Q: The target is a type II toxin-antitoxin system RelE/ParE family toxin from the DPANN group.

Target sequence: MKIIYTEQSLETLQKMDNSARKIFIKRIEKLATIPQGRHLKFGLPFNVEEVTKQGRIVYLTKEETLYIIRCFATHKEYEKWYKSYK

Starting nanobody, numbered sequentially along the chain: QVQLQESGGGLVQAGGSLRLSCAASGSTSGIVGYGWYRQAPGKEREQVAGISDDGGTYYADSVKGRFTISRDNDTVYLQMNSLKPEDTAVYYCAALYLRTEGSVSLYFYWGQGTQVTVSS

Computed backbone of the complex, before any changes:
């Protein structure tokens, strides 16, 4: 699958330290090799991938393209974001 | 640029039904999902229902079994049955848009809202 990063996802990746960013990039590349369906998460057309116990990748697929929406190093940042998404 | 226009609101007695419509116009091919939201006076806006571009649906617990979201092309509907006074609110249509031209990003577009009032 082709991978495209949203501007917002790049901003969230840039805020991570280098070691965390490498883990997220590796997981994103793995996601692109797996068939993906679209799910409604919290009533929104997002999928969520867990990275470590705390990290989250928010993504969606459209037309055989994997769009990376946000990457959160902590579950707290992820919860703050999705609660503001109304 | 997407515009959303709600219609179908009004005054109805408890136990009654209403059907809301939302017409999307403009550059609609980037829409990945629609939702219906509501806001009652003094309360925070809440999502009532959602539908993805592939047909998956979501309902808040407070409306399951009473409300049905559906889509026909660029028009989204909310069938509201067995209405209760607590369903009184302004109802908003929303669209989640994935822009892929230039920098890739996500936006919500919102309609202006339609009033639903359920009298006891």
């Amino acid at each position: 699958m082709k991978i495209i990063y949203t501007e917002q996802s790049l901003e969230t990746l840039q805020k991570m330290d280098n070691s965390a960013r490498k883990i997220f990039i590796k997981r994103i590349e793995k996601l692109a090799t797996i068939p993906q369906g679209r799910h409604l998460k919290f009533g929104l057309p997002f999928n969520v991938e867990e990275v470590t116990k705390q990290g989250r990748i928010v993504y969606l697929t459209k037309e055989e393209t994997l769009y990376i929406i946000r990457c959160f190093a902590t579950h707290k940042e992820y919860e703050k974001w999705y609660k503001s998404y109304k | 640029q997407v515009q959303l226009q709600e219609s179908g609101g009004g005054l109805v007695q408890a136990g009654g039904s209403l059907r809301l419509s939302c017409a999307a116009s403009g550059s609609t091919s980037g829409i990945v999902g629609y939702g219906w939201y509501r806001q009652a006076p003094g309360k925070e806006r809440e999502q009532v229902a959602g539908i993805s571009d592939d047909g998956g649906t979501y309902y808040a617990d407070s409306v399951k079994g009473r409300f049905t979201i559906s889509r026909d092309n660029d028009t989204v509907y909310l069938q509201m049955n067995s209405l209760k006074p607590e369903d009184t609110a302004v109802y908003y249509c929303a669209a989640l848009y994935l822009r892929t031209e230039g920098s890739v990003s996500l936006y919500f577009y919102w309609g202006q809202g339609t009033q639903v009032t359920v009298s006891s």

A: All structures and binding effects here are computed predictions, not experimental measurements.

Q: The first trial changes the binder's phenylalanine 108 to tryptophan. This CDR3 residue rests against the target's Leu44 and Tyr85. What happens?

A: Predicted binding is stronger, and this design becomes the reference, the best so far. Trp108 keeps both partners, so its larger ring probably covers the same hydrophobic patch more fully.

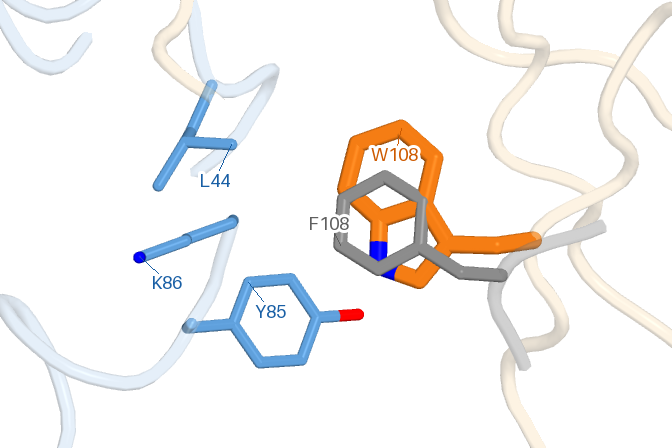
Phenylalanine 108 to tryptophan near Leu44, Tyr85 and Lys86, with the old side chain gray, the new one orange and target residues blue. In every panel, a dashed line is a polar contact in that particular model; a bond that most other predictions lack is treated as absent in the text.

Q: In the binder's CDR1, Gly33 only grazes the target's Pro45. What about glycine 33 to tryptophan?

A: The swap is predicted to be helpful and joins Trp108 in the reference. Trp33 lies against the target's Leu44 and Pro45 and hydrogen-bonds to the backbone of Gly43, apparently filling space that glycine leaves empty. Elsewhere, the binder's Val104 and Ser105 gain hydrogen bonds to the target's Glu7, and Val32 reaches Lys62, while Ser29 and Leu96 lose contact with Lys62 and Phe46, respectively.

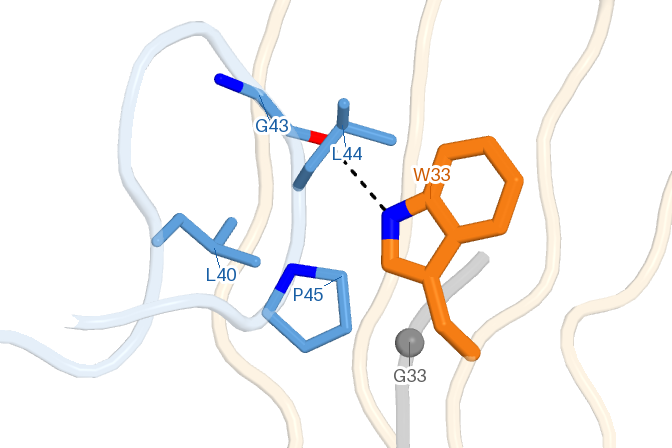
Glycine 33 to tryptophan, with the target's Leu40, Gly43, Leu44 and Pro45.

Q: The binder's Ser103, in CDR3, touches the target's Glu7 and hydrogen-bonds to it. How does serine 103 to threonine fare?

A: Predicted binding is about the same, so the reference stands. Thr103 still touches Glu7 but loses the hydrogen bond, which suggests that this bond contributes little.

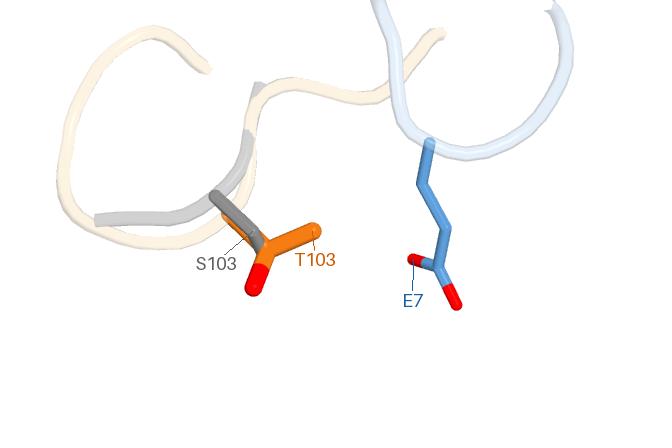
Serine 103 to threonine, with the target's Glu7.

Q: Gly56, in the binder's CDR2, just brushes the target's Leu40. What does glycine 56 to glutamine do?

A: This design is superior by the score, and the reference now carries Trp33, Gln56 and Trp108. Gln56 hydrogen-bonds to the backbone of the target's Arg38 and leans on Leu40, while the binder's Leu96 gains contact with Tyr85. Glutamine seems to suit this loop because its amide can reach the backbone while its carbon stem meets the leucine.

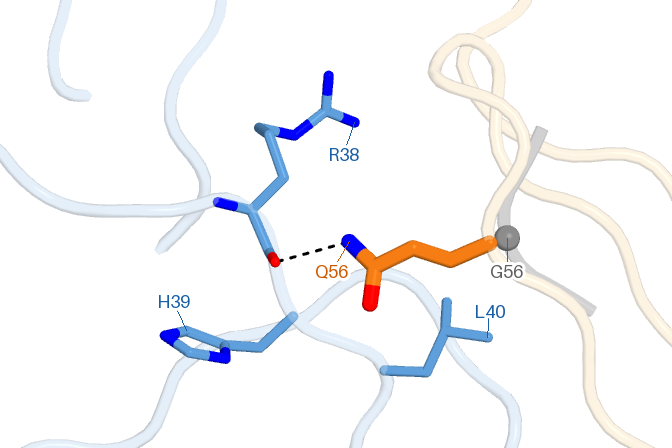
Glycine 56 to glutamine, with the target's Arg38, His39 and Leu40.

Q: The binder's Leu98, in CDR3, sits against the target's Tyr67. What comes of leucine 98 to methionine?

A: Predicted binding is far weaker, and Leu98 stays. Met98 keeps Tyr67 and also reaches the target's Leu60, but the binder's Ser103 and Val104 lose their hydrogen bonds to Glu7, and Val32 leaves Lys62. The longer, more flexible side chain may shift CDR3 out of its favored position.

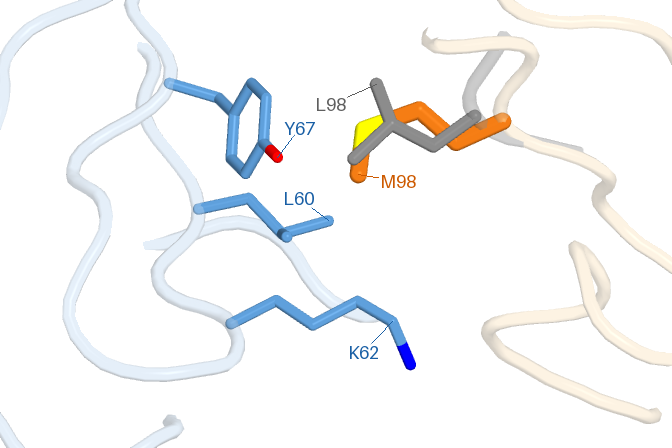
Leucine 98 to methionine, with the target's Leu60, Lys62 and Tyr67.

Q: The binder's Trp33 contacts the target's Leu44 and Pro45 and bonds to the Gly43 backbone. And tryptophan 33 to leucine?

A: That is predicted to be harmful, so tryptophan remains. Leu33 touches the target's Leu40 and Pro45 but gives up Leu44 and the Gly43 bond, and the binder's Val104 and Ser105 lose their bonds to Glu7. With both glycine and leucine falling short, the site seems to favor a broad ring that can donate a hydrogen bond.

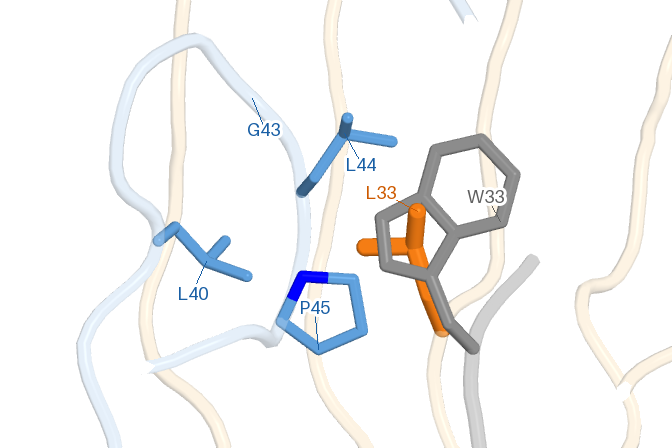
Tryptophan 33 to leucine, with the target's Leu40, Gly43, Leu44 and Pro45.

Q: Ser105, in the binder's CDR3, hydrogen-bonds to the target's Glu7. What is the effect of serine 105 to threonine?

A: It is predicted to be harmless, with no gain to carry forward. Thr105 loses the bond and only skims the target's Glu7 and Gln8, so that bond appears dispensable.

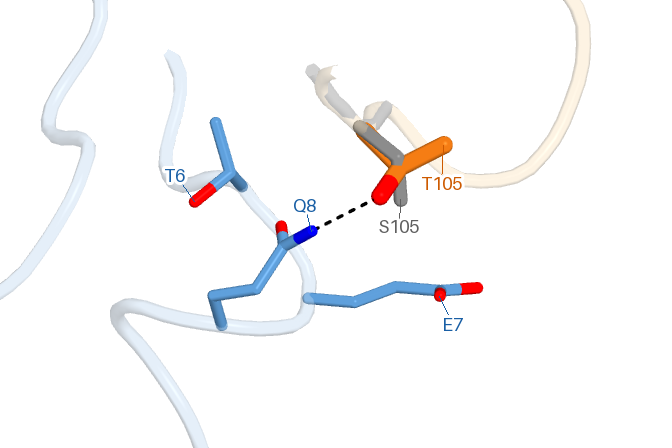
Serine 105 to threonine, with the target's Thr6, Glu7 and Gln8.

Q: Next door, the binder's Leu106 nestles against the target's Phe46. How does leucine 106 to tyrosine turn out?

A: The design is inferior by the score and is set aside. Tyr106 leaves Phe46 for the target's Gln8, Ile69 and Arg70, hydrogen-bonding to Arg70 and, through its own backbone, to Gln8. The binder's Asp54 and Leu96 also lose contact with Arg38 and Tyr85, respectively. The new polar contacts probably fail to make up for leucine's hydrophobic fit.

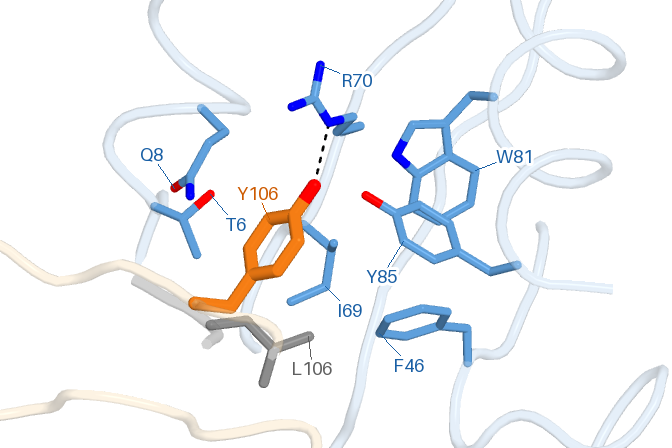
Leucine 106 to tyrosine, with target residues including Gln8, Phe46, Ile69 and Arg70.

Q: Leu96, in the binder's CDR3, touches the target's Pro45 and Tyr85. What follows from leucine 96 to arginine?

A: The swap is predicted to be very harmful and is dropped. Arg96 touches the same residues, but likely brings a charge into a hydrophobic patch with no acidic partner. The binder's Trp33 also loses the target's Leu44, and Val104 loses its backbone bond with Glu7.

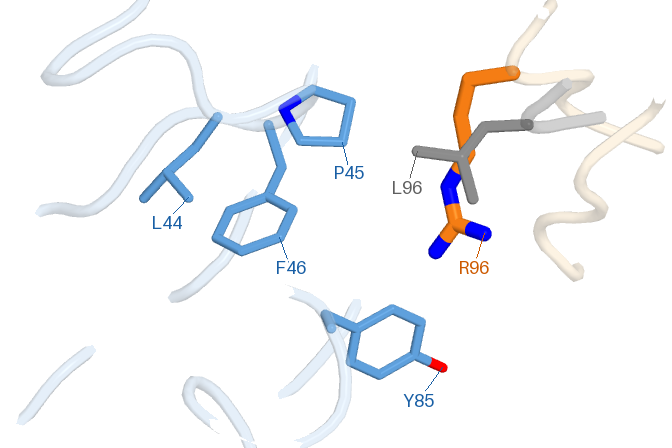
Leucine 96 to arginine, with the target's Leu44, Pro45, Phe46 and Tyr85.

Q: Returning to the binder's Ser105 and its bond to the target's Glu7, what about serine 105 to asparagine?

A: Predicted binding is essentially unchanged, and the reference keeps serine. Asn105 has only glancing contact with the target's Thr6, Glu7 and Gln8. As with threonine, a small polar residue seems acceptable even without the bond.

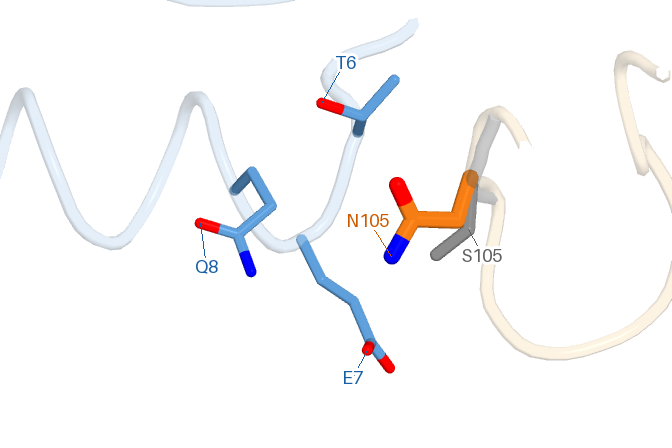
Serine 105 to asparagine, with the target's Thr6, Glu7 and Gln8.

Q: Another trial changes the binder's leucine 98 to asparagine, at the contact with the target's Tyr67. What is the result?

A: Predicted binding is weaker, so leucine is retained. Asn98 still meets Tyr67, but the binder's Val104 loses that ring and Ser105 loses its bond to Glu7. An amide is probably a poorer partner for the ring, and since hydrophobic methionine also does badly, leucine's shape seems to matter too.

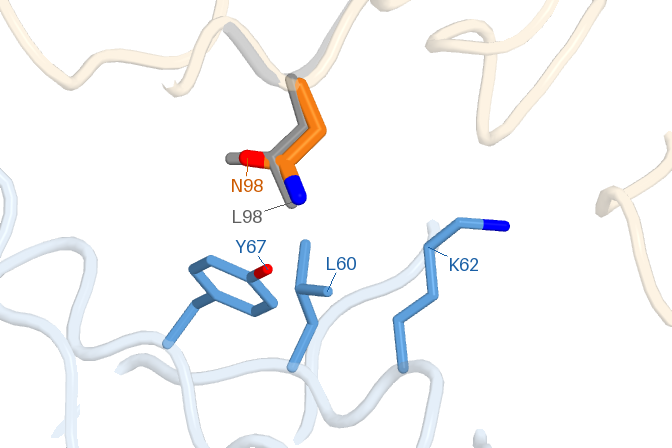
Leucine 98 to asparagine, with the target's Leu60, Lys62 and Tyr67.

Q: The binder's Ser103 touches and bonds to the target's Glu7. What does serine 103 to tyrosine bring?

A: The two designs are about level by the score, and the reference holds. Tyr103 touches Glu7 without the bond. The binder's Leu106 gains a backbone bond to the target's Gln8, while Leu96 loses Tyr85. Tolerance of both threonine and tyrosine suggests that this position has room to spare.

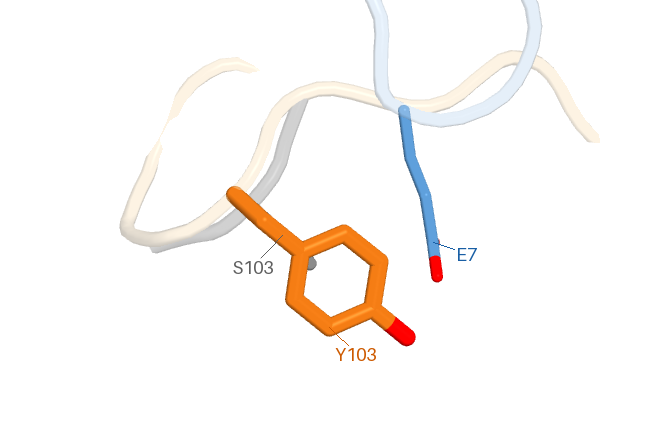
Serine 103 to tyrosine, with the target's Glu7.

Q: Tyr58, in the binder's CDR2, lies over the target's Gly43. How does tyrosine 58 to leucine compare?

A: It is inferior by the score, so Tyr58 stays. Leu58 touches the target's Gly43 and Leu40, but the binder's Trp33 moves onto Leu40, losing Leu44 and its bond to Gly43. The flat tyrosine ring may help hold Trp33 in place against this loop.

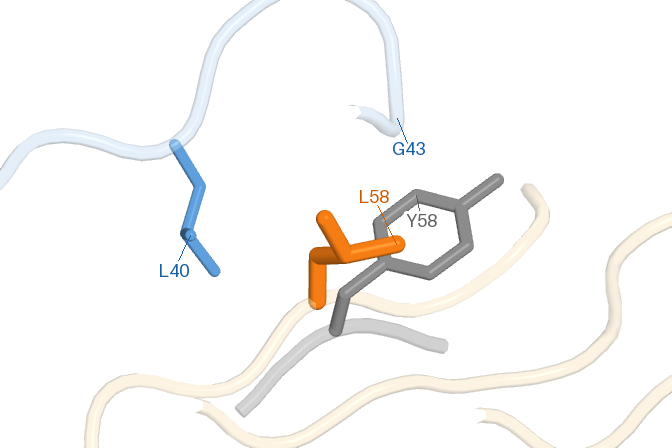
Tyrosine 58 to leucine, with the target's Leu40 and Gly43.

Q: What happens with leucine 106 to proline, where the binder meets the target's Phe46?

A: Predicted binding is much weaker, and the swap is discarded. Pro106 loses Phe46 and scarcely reaches the target's Ile69 and Tyr85. The binder's Trp33 and Gln56 also lose their bonds to the target's backbone. Like tyrosine, proline gives up leucine's hydrophobic contact, and its rigid ring may additionally distort CDR3.

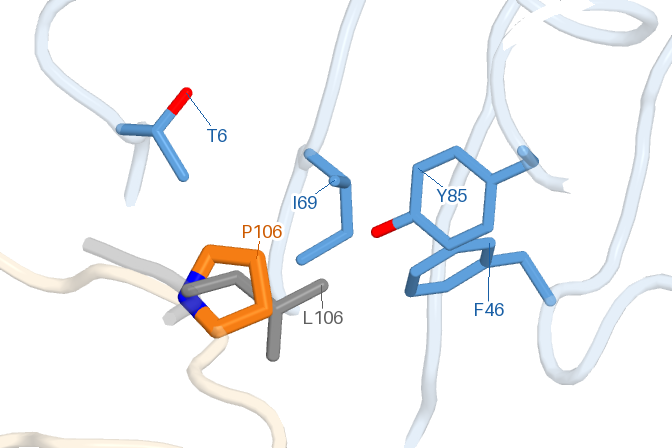
Leucine 106 to proline, with the target's Thr6, Phe46, Ile69 and Tyr85.

Q: The binder's Ser105 still bonds to the target's Glu7. What about serine 105 to histidine?

A: This is predicted to be strongly harmful, leaving the reference as it is. Yet His105 hydrogen-bonds to the target's Glu7 and Gln8 and rests against Gln8, so the contacts do not explain the drop. Its ring may be harder to accommodate than serine, threonine or asparagine.

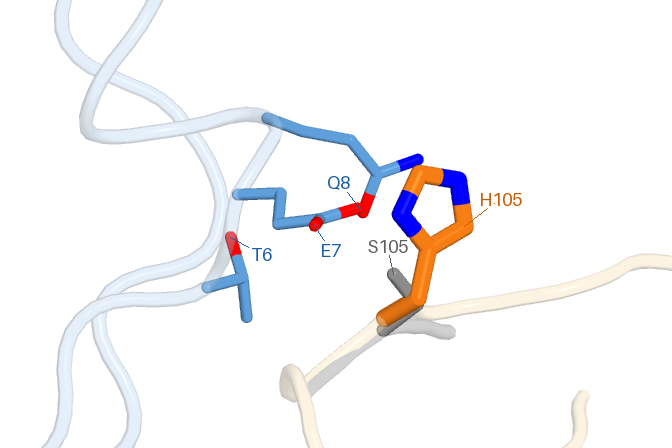
Serine 105 to histidine, with the target's Thr6, Glu7 and Gln8.

Q: Thr100, in the binder's CDR3, leans on the target's Tyr67. What does threonine 100 to isoleucine do?

A: The swap is predicted to be harmless but no improvement, and is not kept. Ile100 maintains the Tyr67 contact, while the binder's Leu96 loses Tyr85. Both side chains branch next to the backbone and may meet the ring similarly, with or without a hydroxyl.

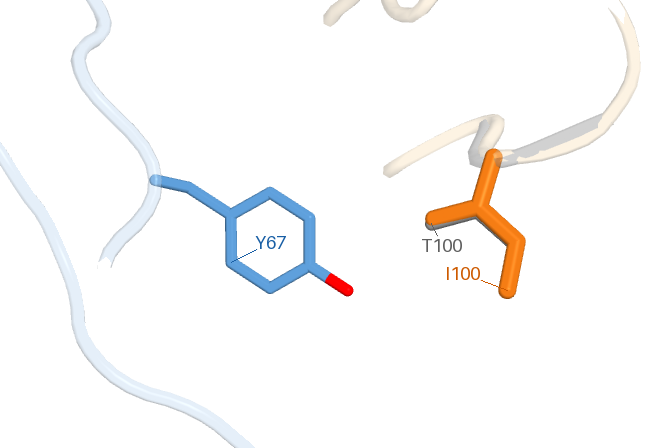
Threonine 100 to isoleucine, with the target's Tyr67.

Q: Which design is best overall?

A: The one combining phenylalanine 108 to tryptophan, glycine 33 to tryptophan and glycine 56 to glutamine. It is far superior to the start by the score, and its interface is predicted with confidence.

Final sequence: QVQLQESGGGLVQAGGSLRLSCAASGSTSGIVWYGWYRQAPGKEREQVAGISDDGQTYYADSVKGRFTISRDNDTVYLQMNSLKPEDTAVYYCAALYLRTEGSVSLYWYWGQGTQVTVSS

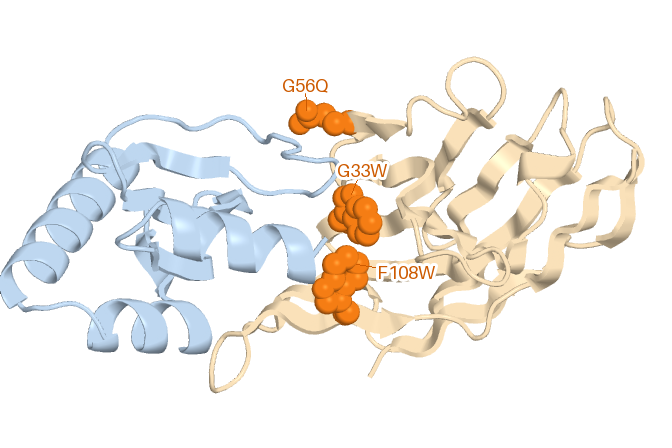
The whole final complex, with the target pale blue, the binder pale orange and side chains that differ from the start as orange spheres.

Q: What does this target want from a binder?

A: The predictions favor hydrophobic cover for the target's Leu44, Pro45, Phe46 and Tyr85, supplied by tryptophan at binder positions 33 and 108 and leucine at 96 and 106. They also favor hydrogen bonds to the target's loop backbone, from Trp33 to Gly43 and from Gln56 to Arg38, with Tyr58 lying over Gly43. Against the target's Tyr67, leucine is preferred at binder position 98, while threonine or isoleucine serves at 100.

The modelled interface also uses the binder's Asp53 for salt bridges to Arg38 and Lys62, Gln47 for a bond to Gly43, and Val104 for contact with Ile4, Thr6 and Tyr67 and a backbone bond with Glu7, though no trial varies these. Near the target's Glu7, binder position 103 is permissive and 105 accepts small polar residues.

The predictions argue most strongly against arginine at 96, methionine at 98, histidine at 105 and proline at 106, and also against leucine at 33 or 58, asparagine at 98 and tyrosine at 106. They favor filling gaps while preserving the existing hydrophobic fit, since extra contacts alone do not ensure stronger predicted binding.